# Redesigning an antibody Fv against a Micromonospora anti-sigma factor antagonist

The target, an anti-sigma factor antagonist from Micromonospora: MIPIPTWQHHVRVEHDRSVLTLSGEIDVNAAARLLDLLTATINTAELVEVDVHAVEFIDSTVISALITARNTATAVGRRLVLVNATGRVRRILQITGVLDSLLPGSS

The starting Fv, numbered sequentially along each chain: VH: QVQLVQSGAEVKKPGSSVKVSCKASGGTISSYVIHWVRQAPGQGLEWIGRIFPLLGITNYNQKFKGRATITADKSTSTAYMELSSLRSEDTAVYYCARTSFSDADYLDYWGQGTLVTVSS VL: QIQLTQSPSSLSASVGDRVTITCSASSSVEYIYWYQQKPGKAPKAWIYYASKLASGVPSRFSGSGSGTDYTLTISSLQPEDFATYYCQQSDSTSVTFGGGTKVEIK

Folding the sequences together gives this model.
């Protein structure tokens, strides 16, 4: 029996950036894999856009992973930003104050 | 099933400080937002602040002008609220409340309340 | 910081009456939440997202509104509805409660 994953990812490497698209429900069970994925994607481009338009759920461990990855990118002179947050995901990012710190113009 | 159990009632003198605890039994506080709300006798609800324990983010009601300090100890699943420079108008029932992180907009489960009386 | 103004601050009504409580925000809010509090008890979450009833809340309660103006309505007041009702909103820096509406049964 193969468990059905609650979330998926896709990386598209473009000429000036990489776009990491996430979808589904991402929680504490995915946090370590997500952090590894974000870190690996930072190595593919000077700018990583994390596209969350299809993400239906995140928790605090996911937000912690995003912040850690953004800080990792900054430490090596690269950028990681969040794009296309909508609905409930956008709301929790806004309420925590994290959305502004992850937006494309924040640093 | 998570329950929020608060420390017992306290009587304090003006100018002193109080620290109220809120323990999440049967679980952890890392996946929750913890709020502190007070209610003076015969008065409405007044938000003091909140903590996002895993993120280390706190927010405070400006009214308290740095008198309130909210902390969390993840190892004991306990949140704390300390209020300094107490005045008689700080006499109130102090509640902790929580909600899941994904629904941080509201306060879905409340502790039993802690009466703090400030009198000379 | 957004202020929430509730009206009326108190009311007395008979069993069976339709009761409406309002919550007006100083600027547009995304969601309003309602709480019921009985004397000597902690508040209980009552209505989520302006209109979704919490588990166990009787269907005689309803919530509506958007932007700055929200209402809680009790279609046929019952003796157990004697309580104070608070509205609440959240933003990235703060949480605000309305001043409360005390409902008394005649």
């Amino acid at each position: 029996m193969i468990p059905i994953p609650t979330w998926q990812h896709h990386v598209r490497v473009e000429h000036d950036r990489s776009v990491l698209t996430l979808s589904g429900e991402i929680d504490v069970n995915a946090a370590a894999r997500l952090l590894d994925l974000l870190t690996a994607t930072i190595n593919t481009a000077e700018l990583v856009e994390v596209d969350v338009h299809a993400v239906e759920f995140i928790d605090s461990t996911v937000i912690s992973a995003l912040i850690t990855a953004r800080n990792t990118a900054t430490a090596v002179g690269r950028r990681l930003v969040l794009v296309n947050a909508t609905g409930r995901v956008r709301r929790i990012l806004q309420i925590t104050g994290v959305l502004d710190s992850l937006l494309p113009g924040s640093s | 099933q998570v329950q929020l159990v608060q420390s017992g009632a306290e009587v304090k003198k003006p100018g002193s400080s109080v620290k109220v605890s809120c323990k999440a039994s049967g679980g952890t506080i890392s996946s929750y937002v913890i709020h502190w709300v007070r209610q003076a006798p015969g008065q409405g609800l007044e938000w003091i602040g909140r903590i996002f324990p895993l993120l280390g983010i706190t927010n405070y009601n400006q009214k308290f002008k740095g008198r309130a300090t909210i902390t969390a100890d993840k190892s004991t699943s306990t949140a704390y609220m300390e209020l300094s420079s107490l005045r008689s108008e700080d006499t109130a029932v102090y509640y902790c409340a929580r909600t899941s992180f994904s629904d941080a907009d509201y306060l879905d489960y409340w502790g039993q309340g802690t009466l703090v009386t400030v009198s000379s | 910081q957004i202020q929430l103004t509730q009206s009326p601050s108190s009311l007395s009504a008979s069993v069976g009456d339709r009761v409406t409580i309002t919550c007006s925000a100083s600027s547009s809010v995304e969601y309003i939440y309602w709480y019921q509090q009985k004397p000597g008890k902690a508040p209980k979450a009552w209505i989520y997202y302006a209109s979704k009833l919490a588990s166990g809340v009787p269907s005689r309660f309803s919530g509506s509104g958007s932007g700055t103006d929200y209402t809680l309505t009790i279609s046929s007041l019952q003796p157990e509805d004697f309580a104070t009702y608070y509205c609440q909103q959240s933003d990235s820096t703060s949480v605000t409660f309305g001043g409360g509406t005390k409902v008394e049964i005649k």

Every structure and outcome here is a computed prediction, not a laboratory measurement.

1. The first variant combines heavy-chain I29->F, L54->P and F101->P. Heavy-chain I29 has no stable contact, L54 rests on target S60 and T61, and F101 covers target D59, S60, I63, I92 and T96. It scores below the starting design, which remains the parent. No reliable pose emerges; the prolines may remove packing surface and distort their loops.

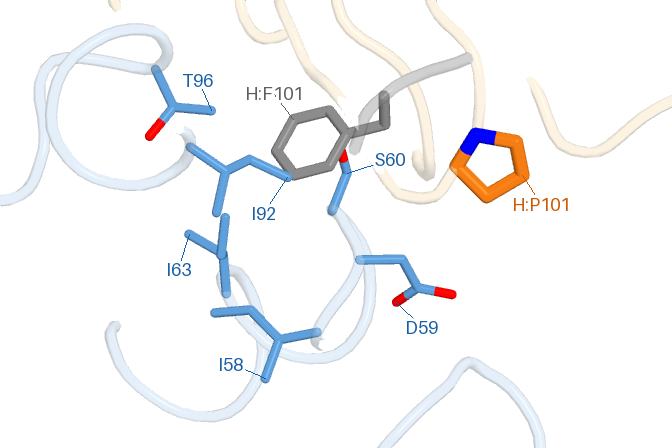
Heavy-chain F101->P near target D59, S60, I63, I92 and T96, with the old side chain gray, the new one orange and target residues blue. Throughout, dashed lines are the polar contacts of just the one model drawn; a bond that most other predictions lack is treated as absent in the text.

2. Heavy-chain F101->P now comes with F52->D and S102->N, whose original side chains touch target T96 and F57, respectively. The predicted effect is negative, and the docking is uncertain. Removing two aromatic rings probably leaves the surface around target T96 poorly covered.

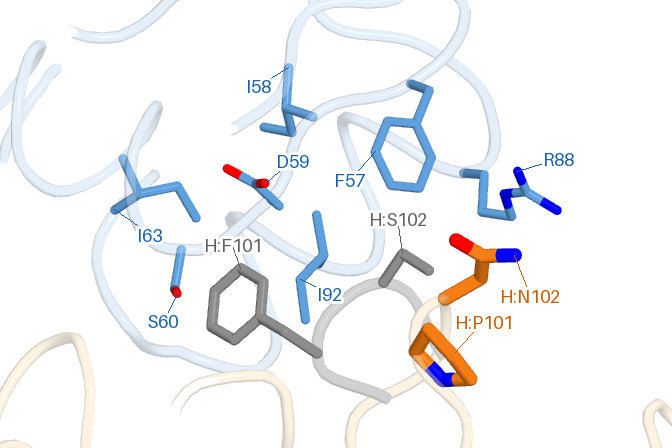
Heavy-chain F101->P and S102->N, overlaid on the parent's pose near target F57, D59 and I92.

3. Heavy-chain S31->N changes a residue with no lasting contact, while F101->I replaces the ring spanning target S60 and I92. This variant scores above the parent and replaces it. The asparagine hydrogen-bonds to target D59 and the S60 backbone, and the isoleucine still meets target D59, S60 and T96. Added polar bonds with retained packing may explain the gain.

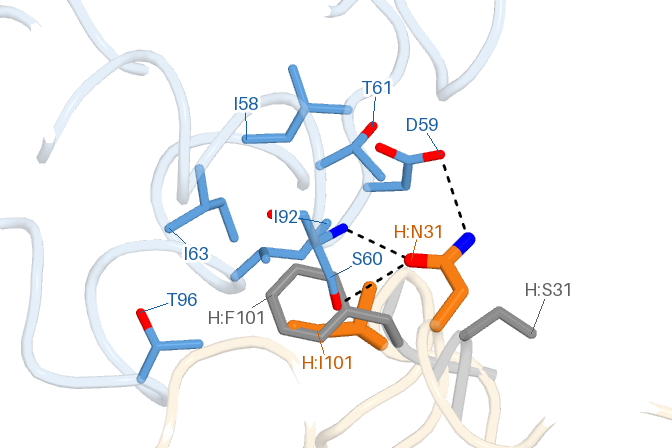
Heavy-chain F101->I and S31->N beside target D59, S60 and T96.

4. Next come heavy-chain S102->G and D105->S with light-chain Y49->S. The serine touches target F57, the aspartate forms a salt bridge with target R91, and the tyrosine grazes target R88. The predicted effect is strongly negative, with no dependable pose. Losing the charge pair is a plausible cause, though glycine could also loosen CDR-H3.

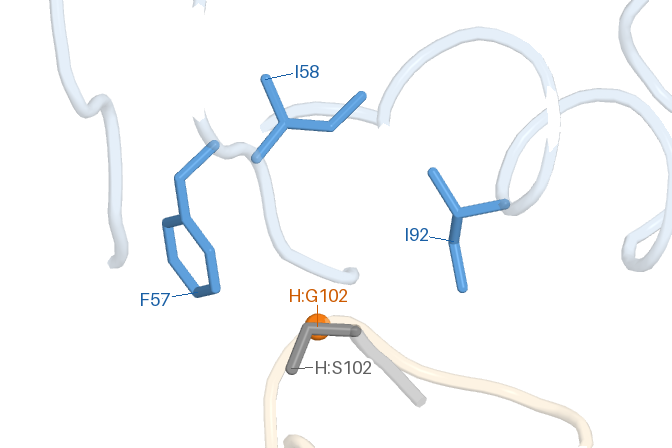
Heavy-chain S102->G near target F57, I58 and I92.

5. Heavy-chain S30->N, T99->V and D103->S alter a glancing contact with target S60, an unengaged position and a salt bridge to target R88. The predicted effect is positive, and all three are kept. The new residues only brush target S60, I95 and R88, but heavy-chain V33 now meets target T96 and heavy-chain L55 reaches target I67. This resettling may outweigh the lost bridge and lost packing against target D59 and T61.

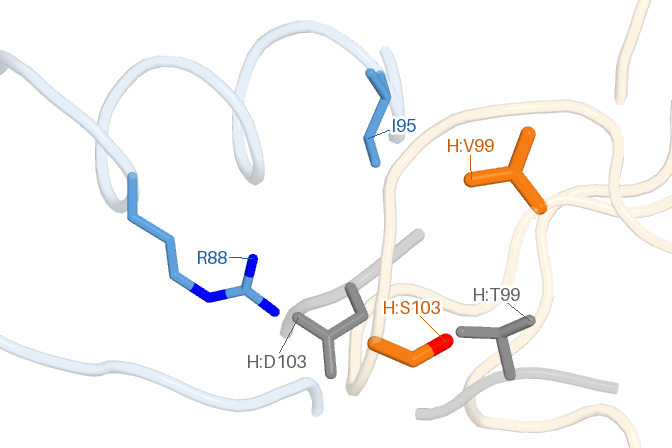
Heavy-chain D103->S and T99->V with target R88 and I95.

6. Heavy-chain V33->D changes that contact with target T96, and light-chain Y33->F changes a tyrosine that lies against target R91 and hydrogen-bonds to it. The pair scores far below the parent and cannot be placed reliably. Burying a carboxylate or deleting the bonding hydroxyl could each be costly.

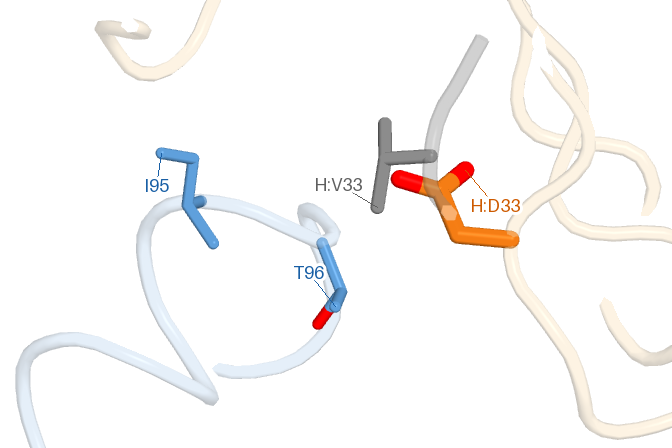
Heavy-chain V33->D beside target I95 and T96.

7. The swaps are heavy-chain I29->L, L54->I and I57->V. The first site has no regular partner, the second touches target S60, and the third lies on target G97 and V98. Scoring above the parent, this variant takes over. Those contacts persist and heavy-chain I101 picks up target D59, suggesting a subtle improvement in fit.

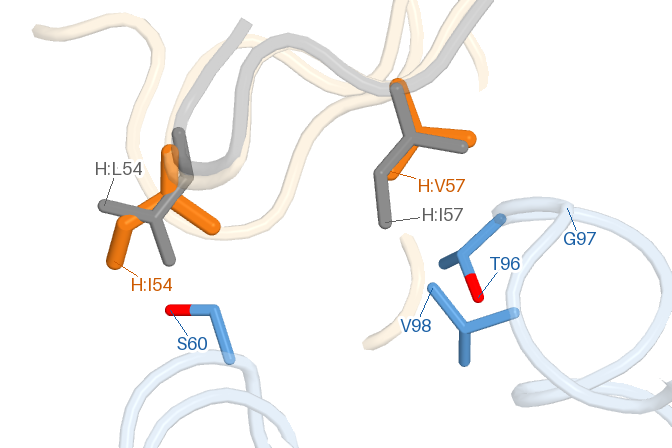
Heavy-chain I57->V and L54->I with target S60, G97 and V98.

8. Heavy-chain F52->I and L55->I join light-chain S90->V. The phenylalanine covers target S60, I63 and T96, the leucine meets target S64 and I67, and the serine hydrogen-bonds to target R91. The variant scores far below the parent, without a settled pose. The isoleucines may lack the necessary reach, and valine has no hydroxyl to offer.

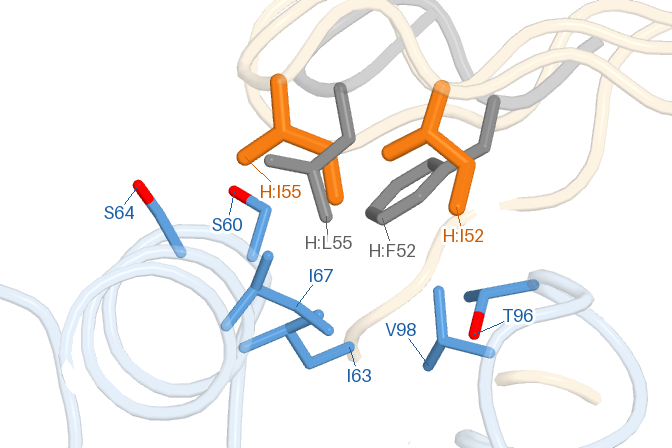
Heavy-chain L55->I and F52->I near target I63, S64, I67 and T96.

9. Heavy-chain N31->K and S102->W, with light-chain Y33->Q, replace residues that hydrogen-bond to target S60, R88 and R91, respectively. The predicted effect is strongly negative. Tryptophan spreads over target F57, I58, D59 and I92, but lysine and glutamine find no stable partners, and CDR-H2 loses packing on target I63, I67 and I95. Extra surface apparently cannot repay these losses.

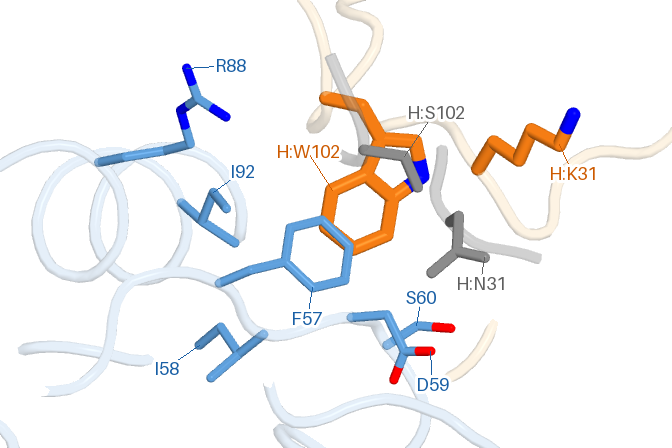
Heavy-chain S102->W and N31->K near target F57, D59, S60 and R88.

10. This variant carries heavy-chain V99->E, I101->L and D105->S. The valine skims target I95, the isoleucine sits against target D59, S60, I92 and I95, and the aspartate pairs with target R91 while touching I95. It scores far below the parent, and its placement is uncertain. As in variant 4, the salt-bridging aspartate is gone, though a new charge beside target I95 may also hurt.

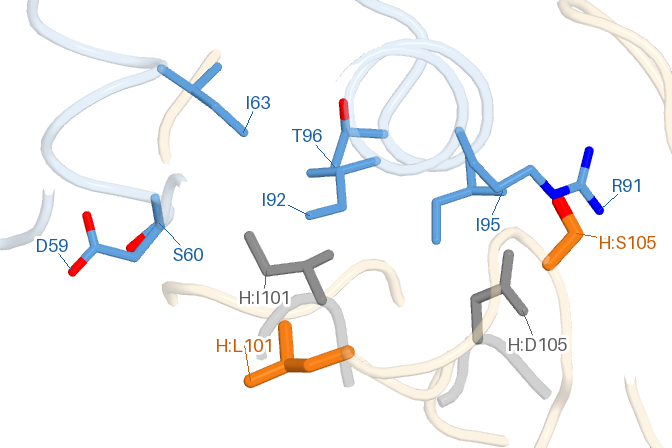
Heavy-chain I101->L and D105->S, overlaid on the parent's pose near target S60, R91, I92 and I95.

11. Heavy-chain N30->K and V33->T accompany light-chain E30->K. The asparagine grazes target S60, the valine contacts target T96, and the glutamate forms a salt bridge with target R90. The predicted effect is sharply negative, leaving no convincing pose. Lysine facing arginine is likely repulsive, and threonine makes a packing site more polar.

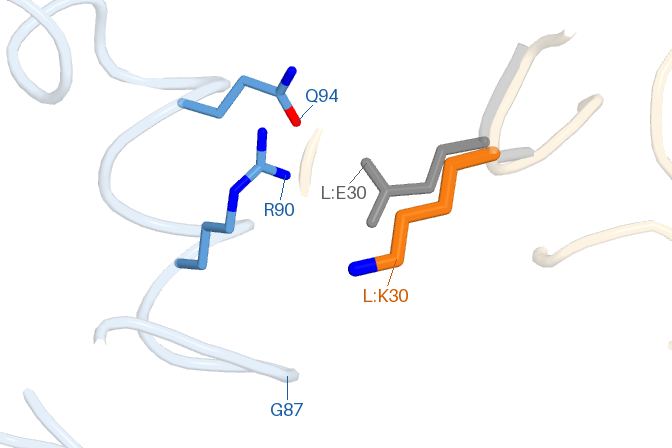
Light-chain E30->K, overlaid on the parent's pose near target G87, R90 and Q94.

12. Heavy-chain L29->F and light-chain V29->I and I32->L all involve residues without persistent target contacts. The variant scores above the parent and is carried forward. The new side chains remain unengaged, and heavy-chain D105 loses its packing on target I95. The contacts do not explain the gain; better internal support for the loops is one possibility.

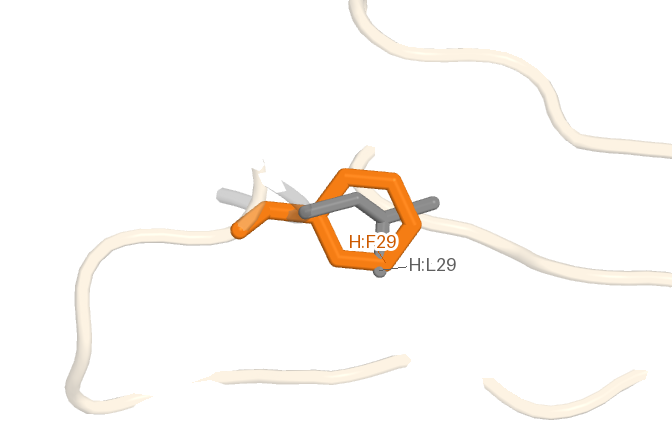
Heavy-chain L29->F, with no target residue close enough to draw.

13. In the light chain, T93->V changes a residue that brushes target D100, and V95->L one with no stable contact. The variant scores about level with the parent, which stays. The new valine skims target Q94 and G97, and heavy-chain R50 gains a hydrogen bond to the target I95 backbone, without evident benefit.

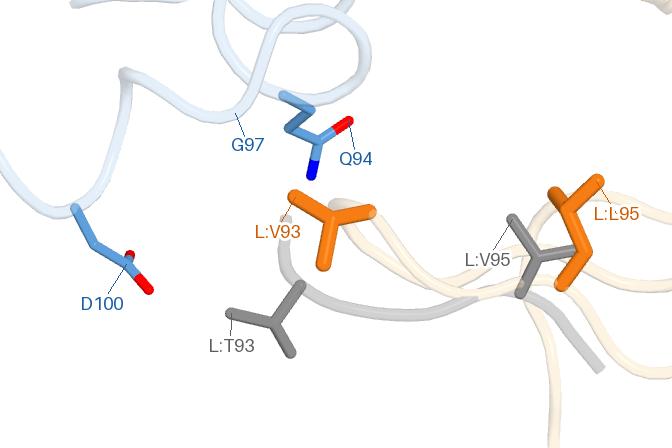
Light-chain T93->V and V95->L with target Q94, G97 and D100.

14. Light-chain V95->L returns alongside heavy-chain S100->D; neither original residue holds a target contact. The predicted effect is positive, making this the parent. Neither new residue engages directly, but heavy-chain R50 bonds to the target I95 backbone and heavy-chain I101 adds target T96. The effect looks indirect, and since that bond also appears in variant 13, it is probably insufficient alone.

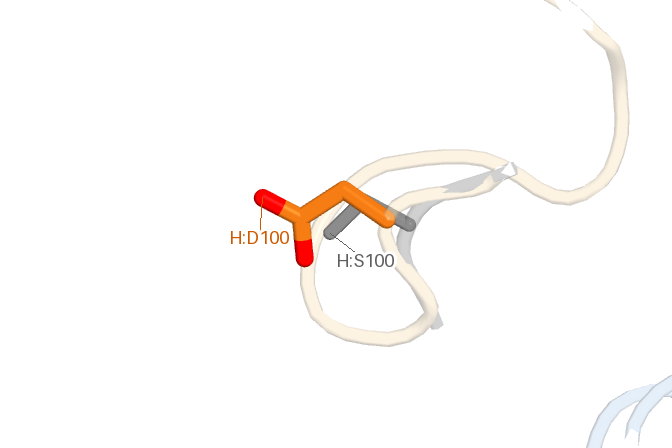
Heavy-chain S100->D, with no target residue near enough to show.

15. Heavy-chain S102->R changes a residue whose backbone bonds to target R88, and light-chain Y31->F changes a ring lying against target R91. The predicted effect is roughly neutral, so the parent stands. Both contacts survive and the arginine adds target F57 and D59, perhaps offset by lost hydrogen bonds from heavy-chain R50 and I101 to target Q94 and R88.

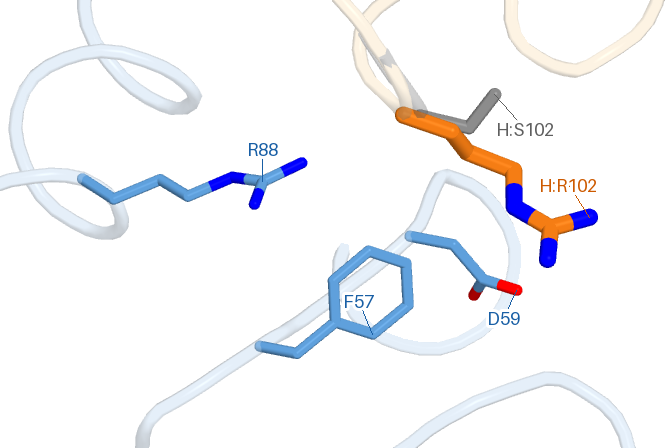
Heavy-chain S102->R beside target F57, D59 and R88.

16. Heavy-chain N30->T is paired with I101->Y. The asparagine's backbone bonds to target S60; the isoleucine covers target D59, S60, I92, I95 and T96, and its backbone bonds to target R88. This scores far below the parent. Tyrosine keeps the packing and bonds to target S60 in place of R88, but heavy-chain positions 30 and 31 lose their bonds to that serine, and heavy-chain R50 its bond to target I95. The larger ring may displace its neighbors.

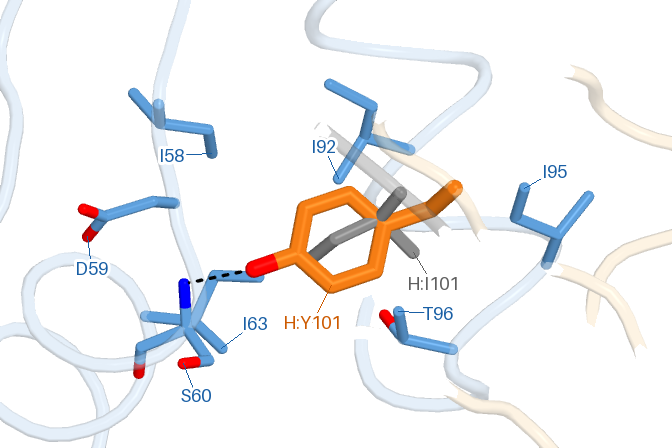
Heavy-chain I101->Y among target D59, S60, I92, I95 and T96.

17. Heavy-chain I54->Y, S102->W and S103->W replace an isoleucine against target S60 and two serines, one backbone-bonded to target R88 and one grazing it. The predicted effect is strongly negative. Tyrosine adds target T61 and the first tryptophan adds target F57 and D59, while the second finds no partner. Heavy-chain N31 and R50 lose bonds to the target S60 and I95 backbones, suggesting that the bulk unseats the interface.

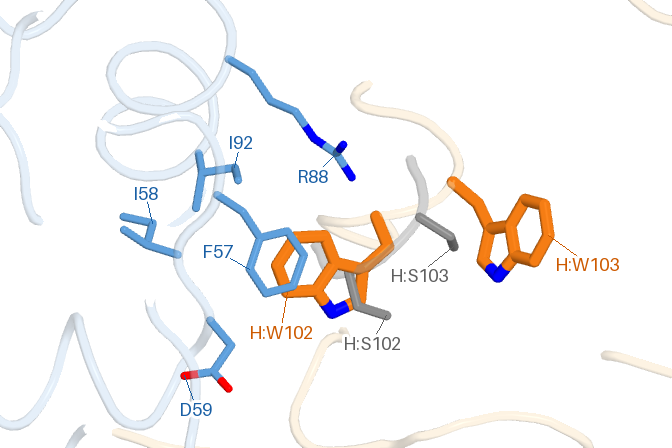
Heavy-chain S102->W and S103->W near target F57, D59 and R88.

18. Heavy-chain I54->N and D105->W come with light-chain Y33->Q. The isoleucine touches target S60, while the aspartate and tyrosine hold target R91 by a salt bridge and a hydrogen bond. The variant scores far below the parent. Asparagine bonds to the target S60 backbone and tryptophan covers target R88, R91, I92 and I95, but both of those polar links vanish. Packing seems a poor substitute for them.

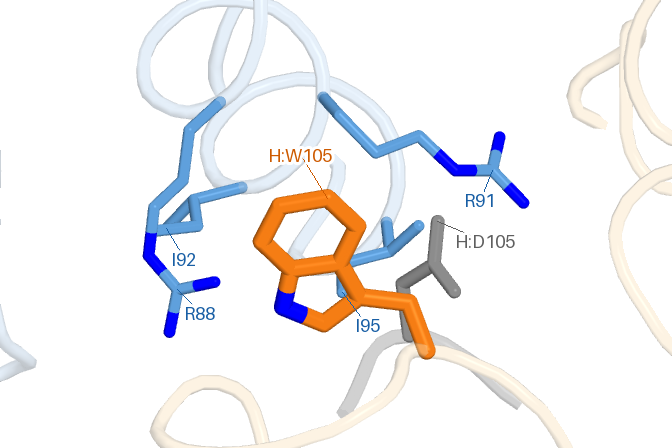
Heavy-chain D105->W with target R88, R91, I92 and I95.

The best design is variant 14, which accumulates the swaps of variants 3, 5, 7, 12 and 14. It scores far above the start and has a confidently predicted interface.

Its sequence: VH: QVQLVQSGAEVKKPGSSVKVSCKASGGTFNNYVIHWVRQAPGQGLEWIGRIFPILGVTNYNQKFKGRATITADKSTSTAYMELSSLRSEDTAVYYCARVDISSADYLDYWGQGTLVTVSS VL: QIQLTQSPSSLSASVGDRVTITCSASSSIEYLYWYQQKPGKAPKAWIYYASKLASGVPSRFSGSGSGTDYTLTISSLQPEDFATYYCQQSDSTSLTFGGGTKVEIK

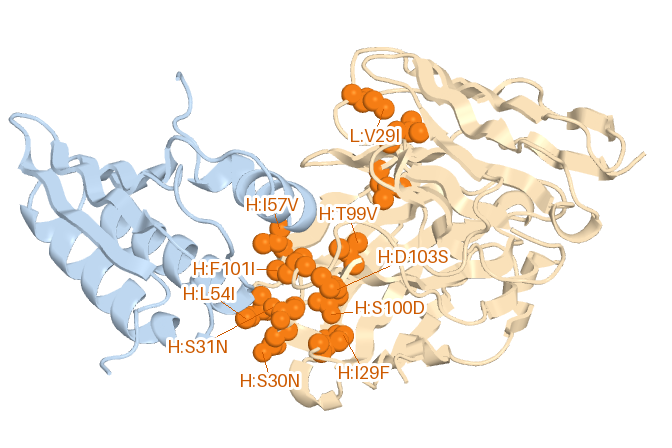
The final complex, with the target pale blue, the binder pale orange and side chains that differ from the start as orange spheres.

The predictions favor a binder that surrounds target R91 with an acid at heavy-chain 105, hydroxyls at light-chain Y33 and S90, and an aromatic ring at light-chain 31. Around target S60, they favor hydrogen bonds from heavy-chain N31 and the backbone of N30. Heavy-chain R50 bonds to the target backbone at Q94 and I95, while the CDR-H3 backbone engages target R88.

For packing, the preferred arrangement is isoleucine at heavy-chain 101 against target I92, I95 and T96, phenylalanine at heavy-chain 52 against target I63, and aliphatic side chains at heavy-chain 33, 54, 55 and 57. Modest swaps just outside the contact surface can also help.

Because the swaps come in groups, individual causes remain inferences. Still, the predictions disfavor prolines in the contact loops, acids at heavy-chain 33, 52 or 99, lysine facing target R90, and removal of the polar partners of target R91. They also disfavor large aromatics that add contact at the expense of existing hydrogen bonds.